Tuning a nanobody against a bacterial 4Fe-4S ferredoxin-type protein

The target was a bacterial protein containing a 4Fe-4S ferredoxin-type domain, a fold known for holding iron-sulfur clusters.

Target sequence: MARYGLLIDVSRCIGCSGCVVGCKNWHGIPGGEEGRIRLQDMTTGVYPQISRWVFPLMCMQCDYPPCVSVCRYQASYVGSDGIVAVDKDKCVGCELCTFACPYGARVMRNGGKVADSCDFCIERIREGVEPYCVSTCPTGAFVFGDIDDPQSEIFKRIKETKARALKKKFRTKPKVFYAGPDGLRDVLG

Starting nanobody, 126 residues: QVQLQESGGGLVQAGGSLTLSCAVSGLTHILHLMGWFRQAPGKEREFVAAIKLSTGATYYTDSVKGRFTISRDNAKNTVFLQMNSLKPEDTAVYYCAAAPVVRLTTEFKESDFKYWGQGTQVTVSS

Folding the sequences together gives this model.
């Protein structure tokens, strides 16, 4: 059973927003709404020695997802493939999951009636195809695969880059990992 | 529409080297994976090598590891297969292949690729 994860190498990111727009188009998200992927503009250092990073942010696909724990309607769930998702038919729009997510990765759709977040393109994954954002990134900043398989590209890249999860003092065990210059480590926590 | 054209095949002595090229034209921006297959007389077409165009990650069948290298020319829409230490068993028609989606696999097969070239003959004499 594969344990899917995502590596984001911010040193390869050019800030083009192709992943944001592509994800919205693929999932039918209207142009005026916040997407599943957001680009964070992060600044480190002290003037005039300032560094700026583009930091793609989405659902961290946690091993211990708070969004699932707080959902009283079992609309937020972990599938048999380990992927965190929302069953829109069960969601009543209570918004508890948006407050429970420490990464701010969940948004409300349809006038506040249903929760939404990145689901690693679960329909594509079930057909054996990588997520849309991975395929469309022109610089190869995204790598997706089985993080426990030593033969996988993602396993090798995590080891090579010493990629780290976003550690905002949370015990969620994210499956999204970031690589980049040394200044990025301060941002990750 | 995507069009693939192989070149560089020919006759070579065992132990020798060849470089195959695959020129890609048409709607090239939709392609994310390119690779090489080969078909010996009387056998099924088999996977040789692949490269993910975005990351540069490469994949090889076991029988060619260490001898063949797949690469890409970033300035030209061209993929190469450098074949070293050739053996008579490498004799086949070699096909360039391309895919608009990348399968979650390390063992690629014919059905993972959508576009195909016409093939180029490689003959390795003993």
């Amino acid at each position: 059973m594969a344990r899917y994860g995502l590596l984001i190498d911010v040193s390869r990111c050019i800030g083009c927003s192709g992943c944001v727009v592509g994800c919205k188009n693929w999932h039918g998200i209207p142009g005026g709404e916040e997407g599943r992927i957001r680009l964070q503009d992060m600044t480190t250092g002290v003037y005039p020695q300032i560094s700026r990073w583009v930091f793609p942010l989405m659902c961290m696909q946690c091993d211990y997802p708070p969004c699932v724990s707080v959902c009283r309607y079992q609309a937020s769930y972990v599938g048999s493939d380990g992927i965190v998702a929302v069953d829109k038919d069960k969601c009543v729009g209570c918004e508890l999951c948006t407050f429970a997510c420490p990464y701010g990765a969940r948004v409300m759709r349809n006038g506040g009636k249903v929760a939404d977040s990145c689901d690693f393109c679960i329909e594509r994954i079930r057909e054996g195809v990588e997520p849309y954002c991975v395929s469309t990134c022109p610089t190869g900043a995204f790598v997706f695969g089985d993080i426990d398989d030593p033969q996988s590209e993602i396993f090798k890249r995590i080891k090579e880059t010493k990629a780290r999860a976003l550690k905002k003092k949370f015990r969620t065990k994210p499956k999204v990992f970031y690589a980049g210059p040394d200044g990025l480590r301060d941002v990750l926590g | 529409q995507v069009q693939l054209q192989e070149s560089g095949g020919g006759l070579v002595q065992a132990g020798g080297s060849l470089t195959l090229s695959c020129a890609v034209s048409g709607l090239t921006h939709i392609l994310h994976l390119m690779g090489w297959f080969r078909q010996a007389p009387g056998k099924e077409r088999e996977f040789v090598a692949a490269i993910k165009l975005s990351t540069g990650a490469t994949y090889y069948t076991d029988s060619v590891k260490g001898r063949f290298t797949i690469s890409r020319d970033n300035a030209k829409n061209t993929v190469f297969l450098q074949m070293n230490s050739l053996k008579p068993e490498d004799t086949a028609v070699y096909y360039c292949a391309a895919a608009p989606v990348v399968r979650l696999t390390t063992e690629f097969k014919e059905s993972d690729f959508k576009y195909w070239g016409q093939g180029t003959q490689v003959t390795v004499s003993s």

The site centred on the target's helix and loop segments from R124 to G140, together with strand residues such as Y4 and F144 and a patch around E153. Numbering is sequential along each chain and follows no antibody scheme. Every structure and binding effect described here is a computational prediction, with nothing measured.

At the start, the nanobody's H32, in CDR1, hydrogen bonded to the backbone of target S135. In CDR2, K52 formed salt bridges with target E130 and E153, while T55 and A57 rested against E153. CDR3 residues 101 to 104 ran along target E127 to E130. Each mutant was made from the best design so far, the running best, and compared with it. Mutated positions always belong to the nanobody.

The first mutation was R to L at position 103, and predicted binding went down sharply. The arginine had hydrogen bonded to the backbone of target E127 and lain against G128 and V129. A leucine side chain cannot donate a hydrogen bond, which may have mattered, but the mutant could not be placed reliably on the target. The starting design stayed.

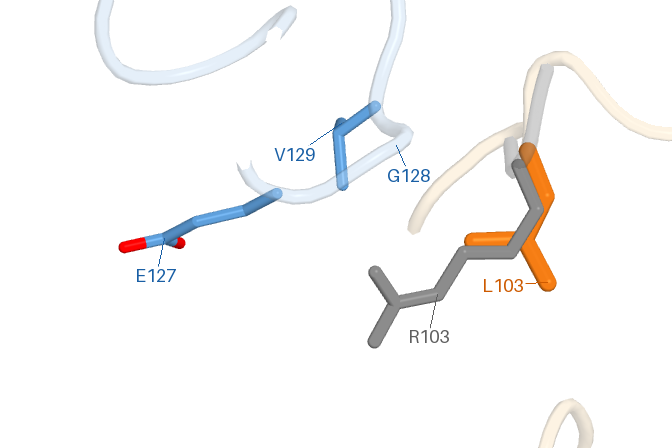
R to L at position 103 beside target E127, G128 and V129, with the old side chain in gray, the new one in orange and target residues in blue. The close-ups each come from a single predicted structure, whose polar contacts are dashed; the text follows the consensus of the predictions, so the two can differ.

The mutant with S to Y at position 54 underperformed the running best in predicted binding. The serine had only grazed target R12, C137, T139 and G140. With tyrosine, the model found no convincing arrangement of the complex, perhaps because the ring was too large for the space. Serine was kept.

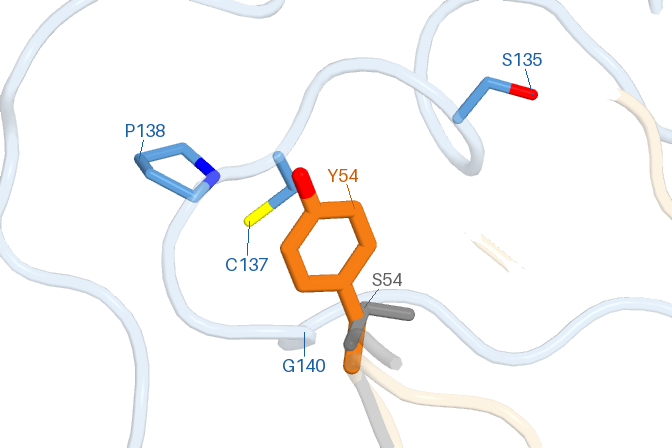
S to Y at position 54, with target S135, C137, P138 and G140.

When it came to V to E at position 101, modelled binding got better. The valine had leaned on target V129, and the glutamate kept that contact while adding a salt bridge to R124. Elsewhere, nanobody H32 gained contact with target T136, and S54 made a backbone hydrogen bond with target G140. Giving the target's positive arginine a negative partner was the likeliest source of the gain. This mutant became the running best.

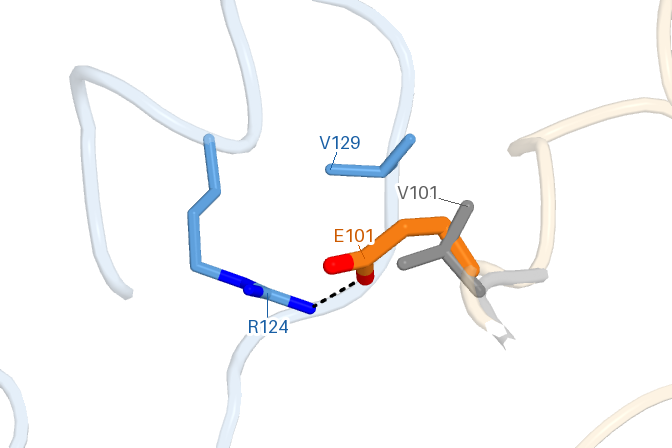
V to E at position 101, with target R124 and V129.

Set against that new running best, the mutant with R to Y at position 103 was predicted to bind more weakly. Tyrosine still touched target V129 but lost the arginine's contact with G128 and its hydrogen bond to the E127 backbone. The bond between nanobody S54 and target G140 also went. A rigid ring probably could not reach the backbone the way a long, flexible arginine did, and R103 stayed.

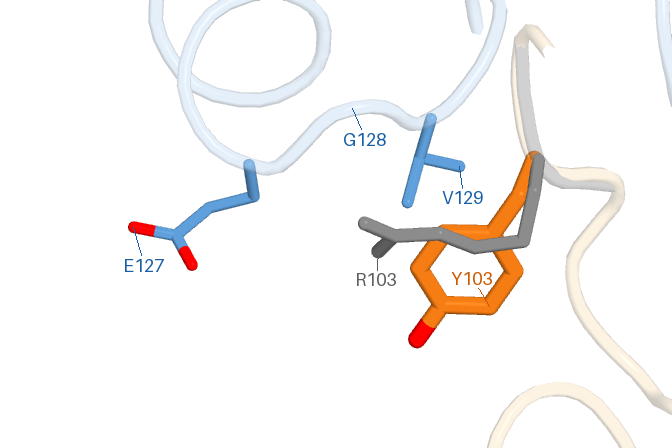
R to Y at position 103, with target E127, G128 and V129.

Carrying A to R at position 57, the modelled complex appeared far less stable than the running best. The arginine touched target E153, as the alanine had, and added a salt bridge to it. But nanobody K52 lost its own salt bridge to E153, and T55 lost its hydrogen bond and packing there. The newcomer seems to have displaced the glutamate's existing partners, so an attractive new pair came at a net cost. It was dropped.

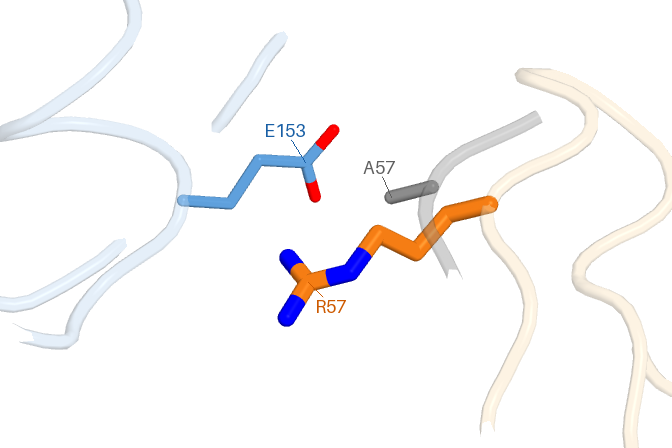
A to R at position 57, with target E153.

The next mutant combined T to F at position 55, A to I at position 57 and V to I at position 102, and predicted binding fell steeply. T55 had touched target G140 and hydrogen bonded to E153, A57 had sat against E153, and V102 had paired backbones with target E130. All the replacements were larger, and phenylalanine removed a bonding hydroxyl. With no dependable structure for the mutant and the changes made together, the cause stayed open. None was kept.

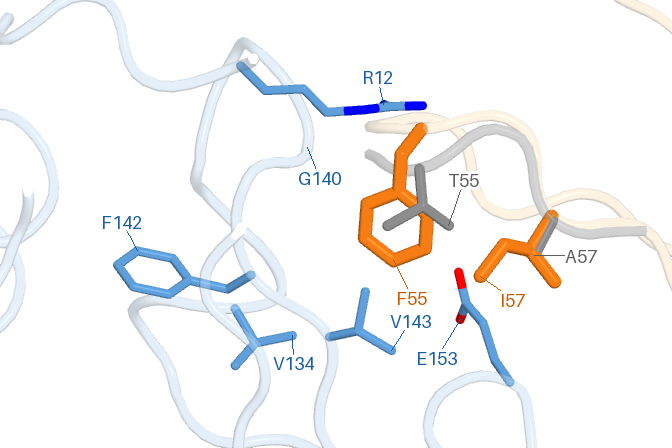
T to F at position 55 and A to I at position 57, laid onto the earlier design's pose, with target R12, V134, G140, F142, V143 and E153.

A mutant with K to R at position 52, S to G at position 54 and R to Y at position 103 fell far short of the running best in computed binding. R52 preserved the salt bridges to target E130 and E153, but G54 lost the backbone bond to target G140, and Y103 again held only target V129. Target E153 gained a hydrogen bond from nanobody Y59 and lost its packing with T55. The tyrosine at 103 had already hurt alone, so it probably contributed, but the other mutations' shares were unclear. The set was discarded.

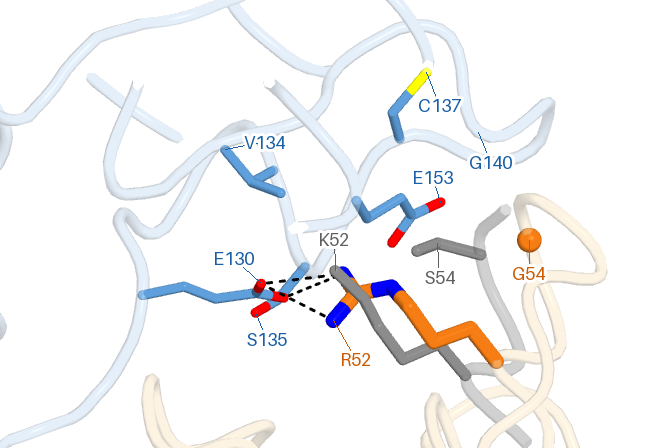
S to G at position 54 and K to R at position 52, with target E130, V134, S135, C137, G140 and E153.

As for Y to R at position 59, predicted binding got much worse. The tyrosine had only brushed target E153, and a positive charge near that glutamate might look helpful. Yet the mutant had no trustworthy placement on the target, and the contacts did not explain the loss. Y59 remained.

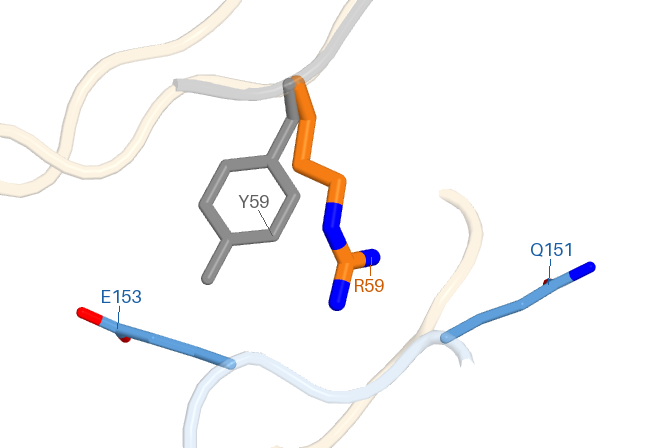
Y to R at position 59, with target Q151 and E153.

Compared with the running best, the mutant with H to T at position 32 was expected to bind far more weakly. The histidine had hydrogen bonded to the backbone of target S135 and pressed against S135 and T136. Threonine scarcely reached S135, the nanobody shifted, and its S54 lost the bond to target G140. Histidine's reach may have helped set the position of the whole binder, and it was retained.

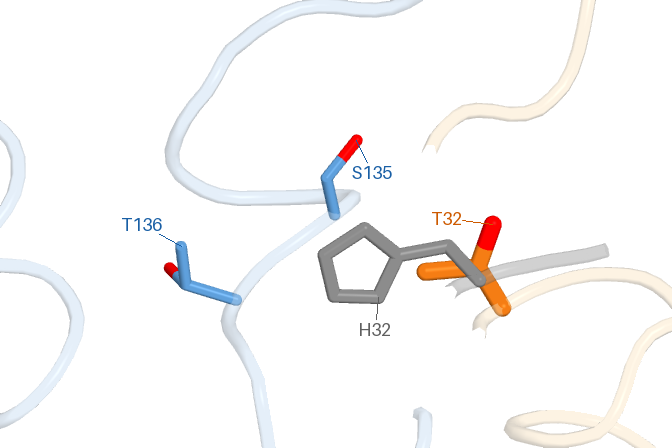
H to T at position 32, with target S135 and T136.

With R to L at position 103 tried again, now alongside E101, the predicted complex looked much less stable than the running best. As before, the arginine's hold on target E127, G128 and V129 gave way to a complex that could not be modelled with confidence. The nearby salt bridge from E101 apparently had not made R103 dispensable.

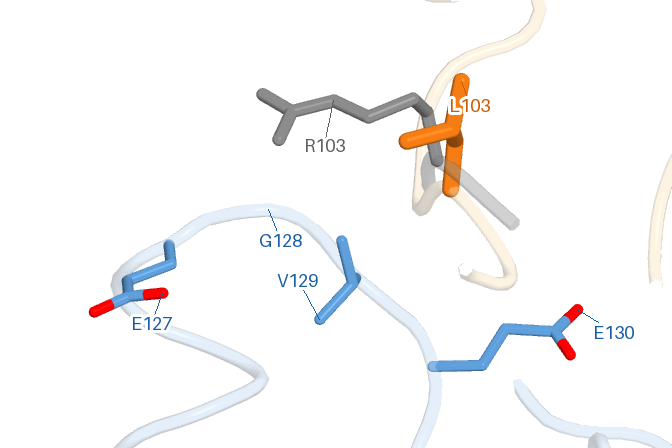
R to L at position 103, laid onto the earlier design's pose, with target E127, G128, V129 and E130.

Next came S to N at position 54, and predicted binding went up. Serine had bonded through its own backbone to target G140. Asparagine rested against G140 and hydrogen bonded to the backbone of target V134, S135 and C137. Nanobody K52 also gained packing against target E153, while H32 lost contact with target T136. A short amide probably suited the exposed backbone groups of this stretch. The mutant, carrying N54 and E101, became the running best.

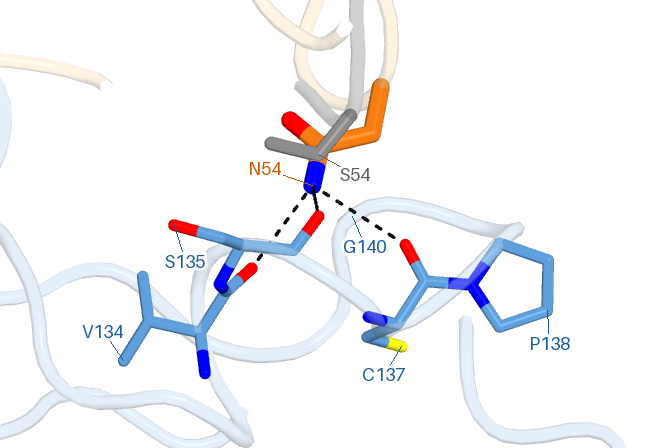
S to N at position 54, with target V134, S135, C137, P138 and G140.

The mutant with N to L at position 54, A to V at position 57 and L to V at position 104 underperformed the running best by a wide margin in modelled binding. L54 lost the asparagine's hydrogen bonds, while V57 still touched target E153. V104 kept the backbone bond to target G128 and contact with E130 and F144, but gave up the leucine's packing against Y4, I125, G128 and V129. Around target E153, nanobody K52 lost packing, T55 let go, and Y59 gained a hydrogen bond. Either polar or hydrophobic losses could have mattered, and no mutation was carried forward.

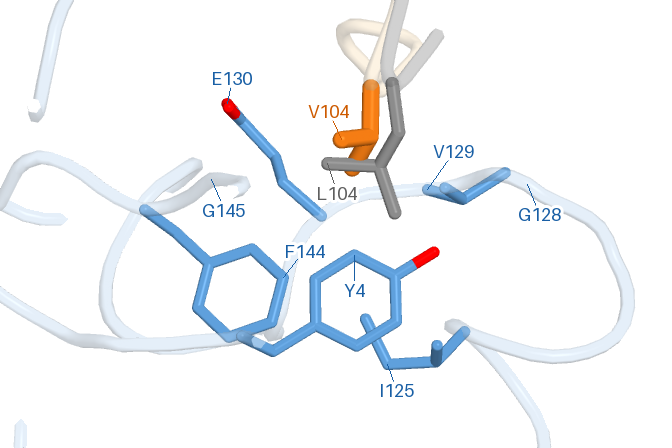
L to V at position 104, with target Y4, I125, G128, V129, E130, F144 and G145.

When it came to V to R at position 102, computed binding got much worse. Arginine kept the valine's backbone bond and packing with target E130, and added a salt bridge to E130 and a hydrogen bond to the V134 backbone. Only the packing of nanobody K52 against target E153 disappeared, so the contacts did not account for the drop. One possibility is that E130, already paired with K52, offered too little to repay burying another charge. Valine stayed.

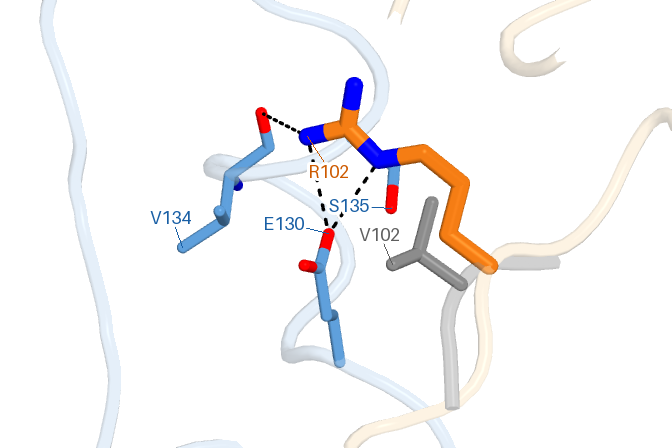
V to R at position 102, with target E130, V134 and S135.

Versus the running best, a mutant with L to I at position 31, A to Y at position 57 and F to Y at position 108 was predicted to bind tighter. Alanine at 57 had touched only target E153. Tyrosine kept that contact, hydrogen bonded to the backbone of Q151, and both lay against and hydrogen bonded to K156. Positions 31 and 108 had no lasting contact with the target before or after. The wider footprint was a plausible explanation, though no mutant separated the three changes. All were carried into the new running best.

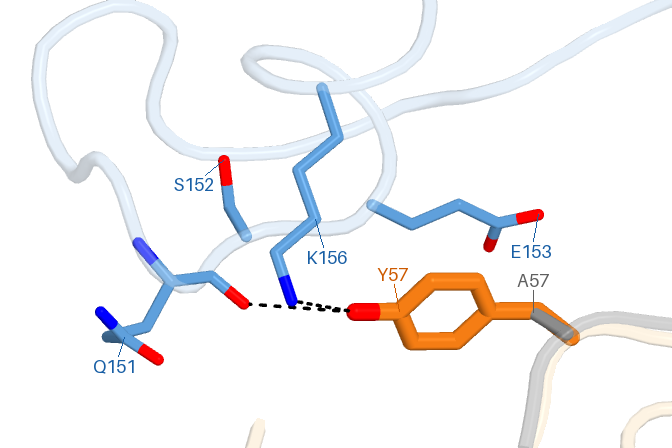
A to Y at position 57, with target Q151, S152, E153 and K156.

Carrying N to S at position 54, Y to E at position 57 and E to D at position 101, the computed complex appeared far less stable than the running best. S54 traded the asparagine's hydrogen bonds for the earlier backbone bond to target G140. E57 lost the tyrosine's contacts with target Q151 and K156 and put a negative charge beside E153. D101 preserved the contacts with target R124 and V129. Charge repulsion and lost hydrogen bonds probably both contributed, and the set was dropped.

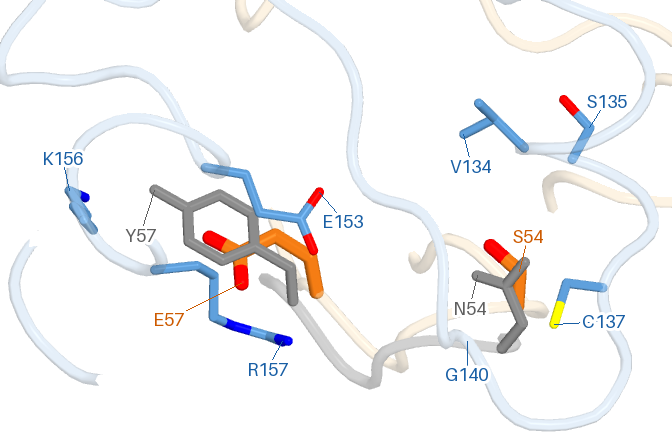
N to S at position 54 and Y to E at position 57, with target V134, S135, C137, G140, E153, K156 and R157.

With N to Q at position 54, predicted binding went down. Glutamine still hydrogen bonded to the backbone of target V134, S135 and C137, but no longer rested against G140. The amide chemistry was the same, so the extra methylene probably made the fit less snug. Asparagine was kept.

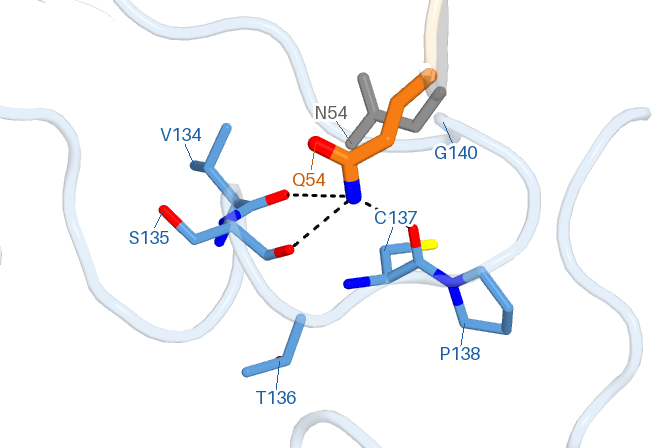
N to Q at position 54, with target V134, S135, T136, C137, P138 and G140.

The mutant with N to D at position 54 trailed far behind the running best in predicted binding. Aspartate lost the hydrogen bonds and only skimmed target V134, S135, C137, T139 and G140. It has nearly the shape of asparagine, but is negatively charged and lacks a side-chain donor. That suggests the asparagine had been donating hydrogen bonds to backbone carbonyl oxygens, which would repel a carboxylate.

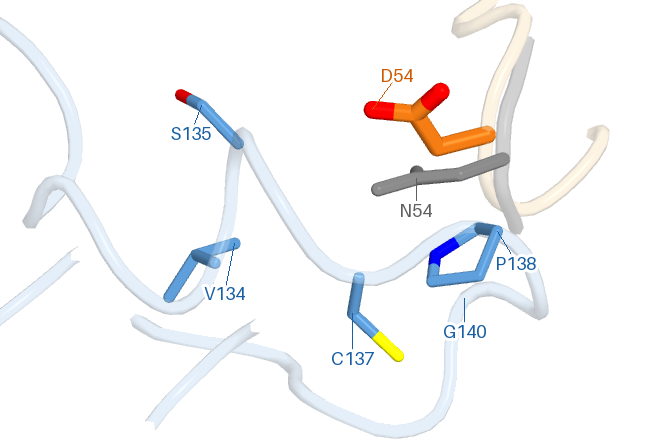
N to D at position 54, with target V134, S135, C137, P138 and G140.

The overall best design therefore carried I31, N54, Y57, E101 and Y108. It was predicted to bind far better than the starting nanobody, and its interface was modelled with confidence.

Final sequence: QVQLQESGGGLVQAGGSLTLSCAVSGLTHIIHLMGWFRQAPGKEREFVAAIKLNTGYTYYTDSVKGRFTISRDNAKNTVFLQMNSLKPEDTAVYYCAAAPEVRLTTEYKESDFKYWGQGTQVTVSS

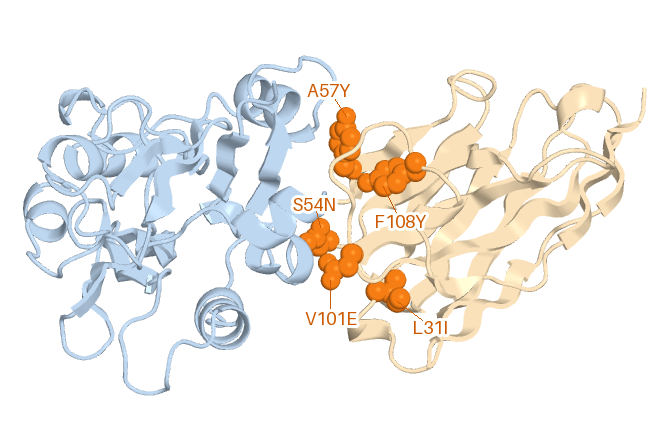
The whole final complex, with the target in pale blue, the nanobody in pale orange and the side chains that differ from the start as orange spheres.

Against this target, the predictions favored a binder that satisfies exposed backbone. That meant histidine at 32 for target S135, arginine at 103 for target E127, and a short, neutral hydrogen bond donor at 54 for target V134, S135 and C137, with asparagine the best of those tried. In CDR3, they favored glutamate at 101 opposite target R124, a compact valine at 102 against target E130, and the original leucine at 104 reaching target Y4, I125 and F144. Around target E153, the preferred design kept lysine at 52 and threonine at 55, with tyrosine at 57 extending to target Q151 and K156.

The predictions disfavored a bulky or acidic residue at 54, shortening 32 to threonine, and leucine or tyrosine at 103. An acid at 57 and a smaller side chain at 104 also looked unhelpful, though each was seen only alongside other mutations. New arginines at 57, 59 and 102 all fared badly despite the target's nearby glutamates. The added charge that the predictions rewarded faced target R124, which had no salt bridge to the nanobody yet.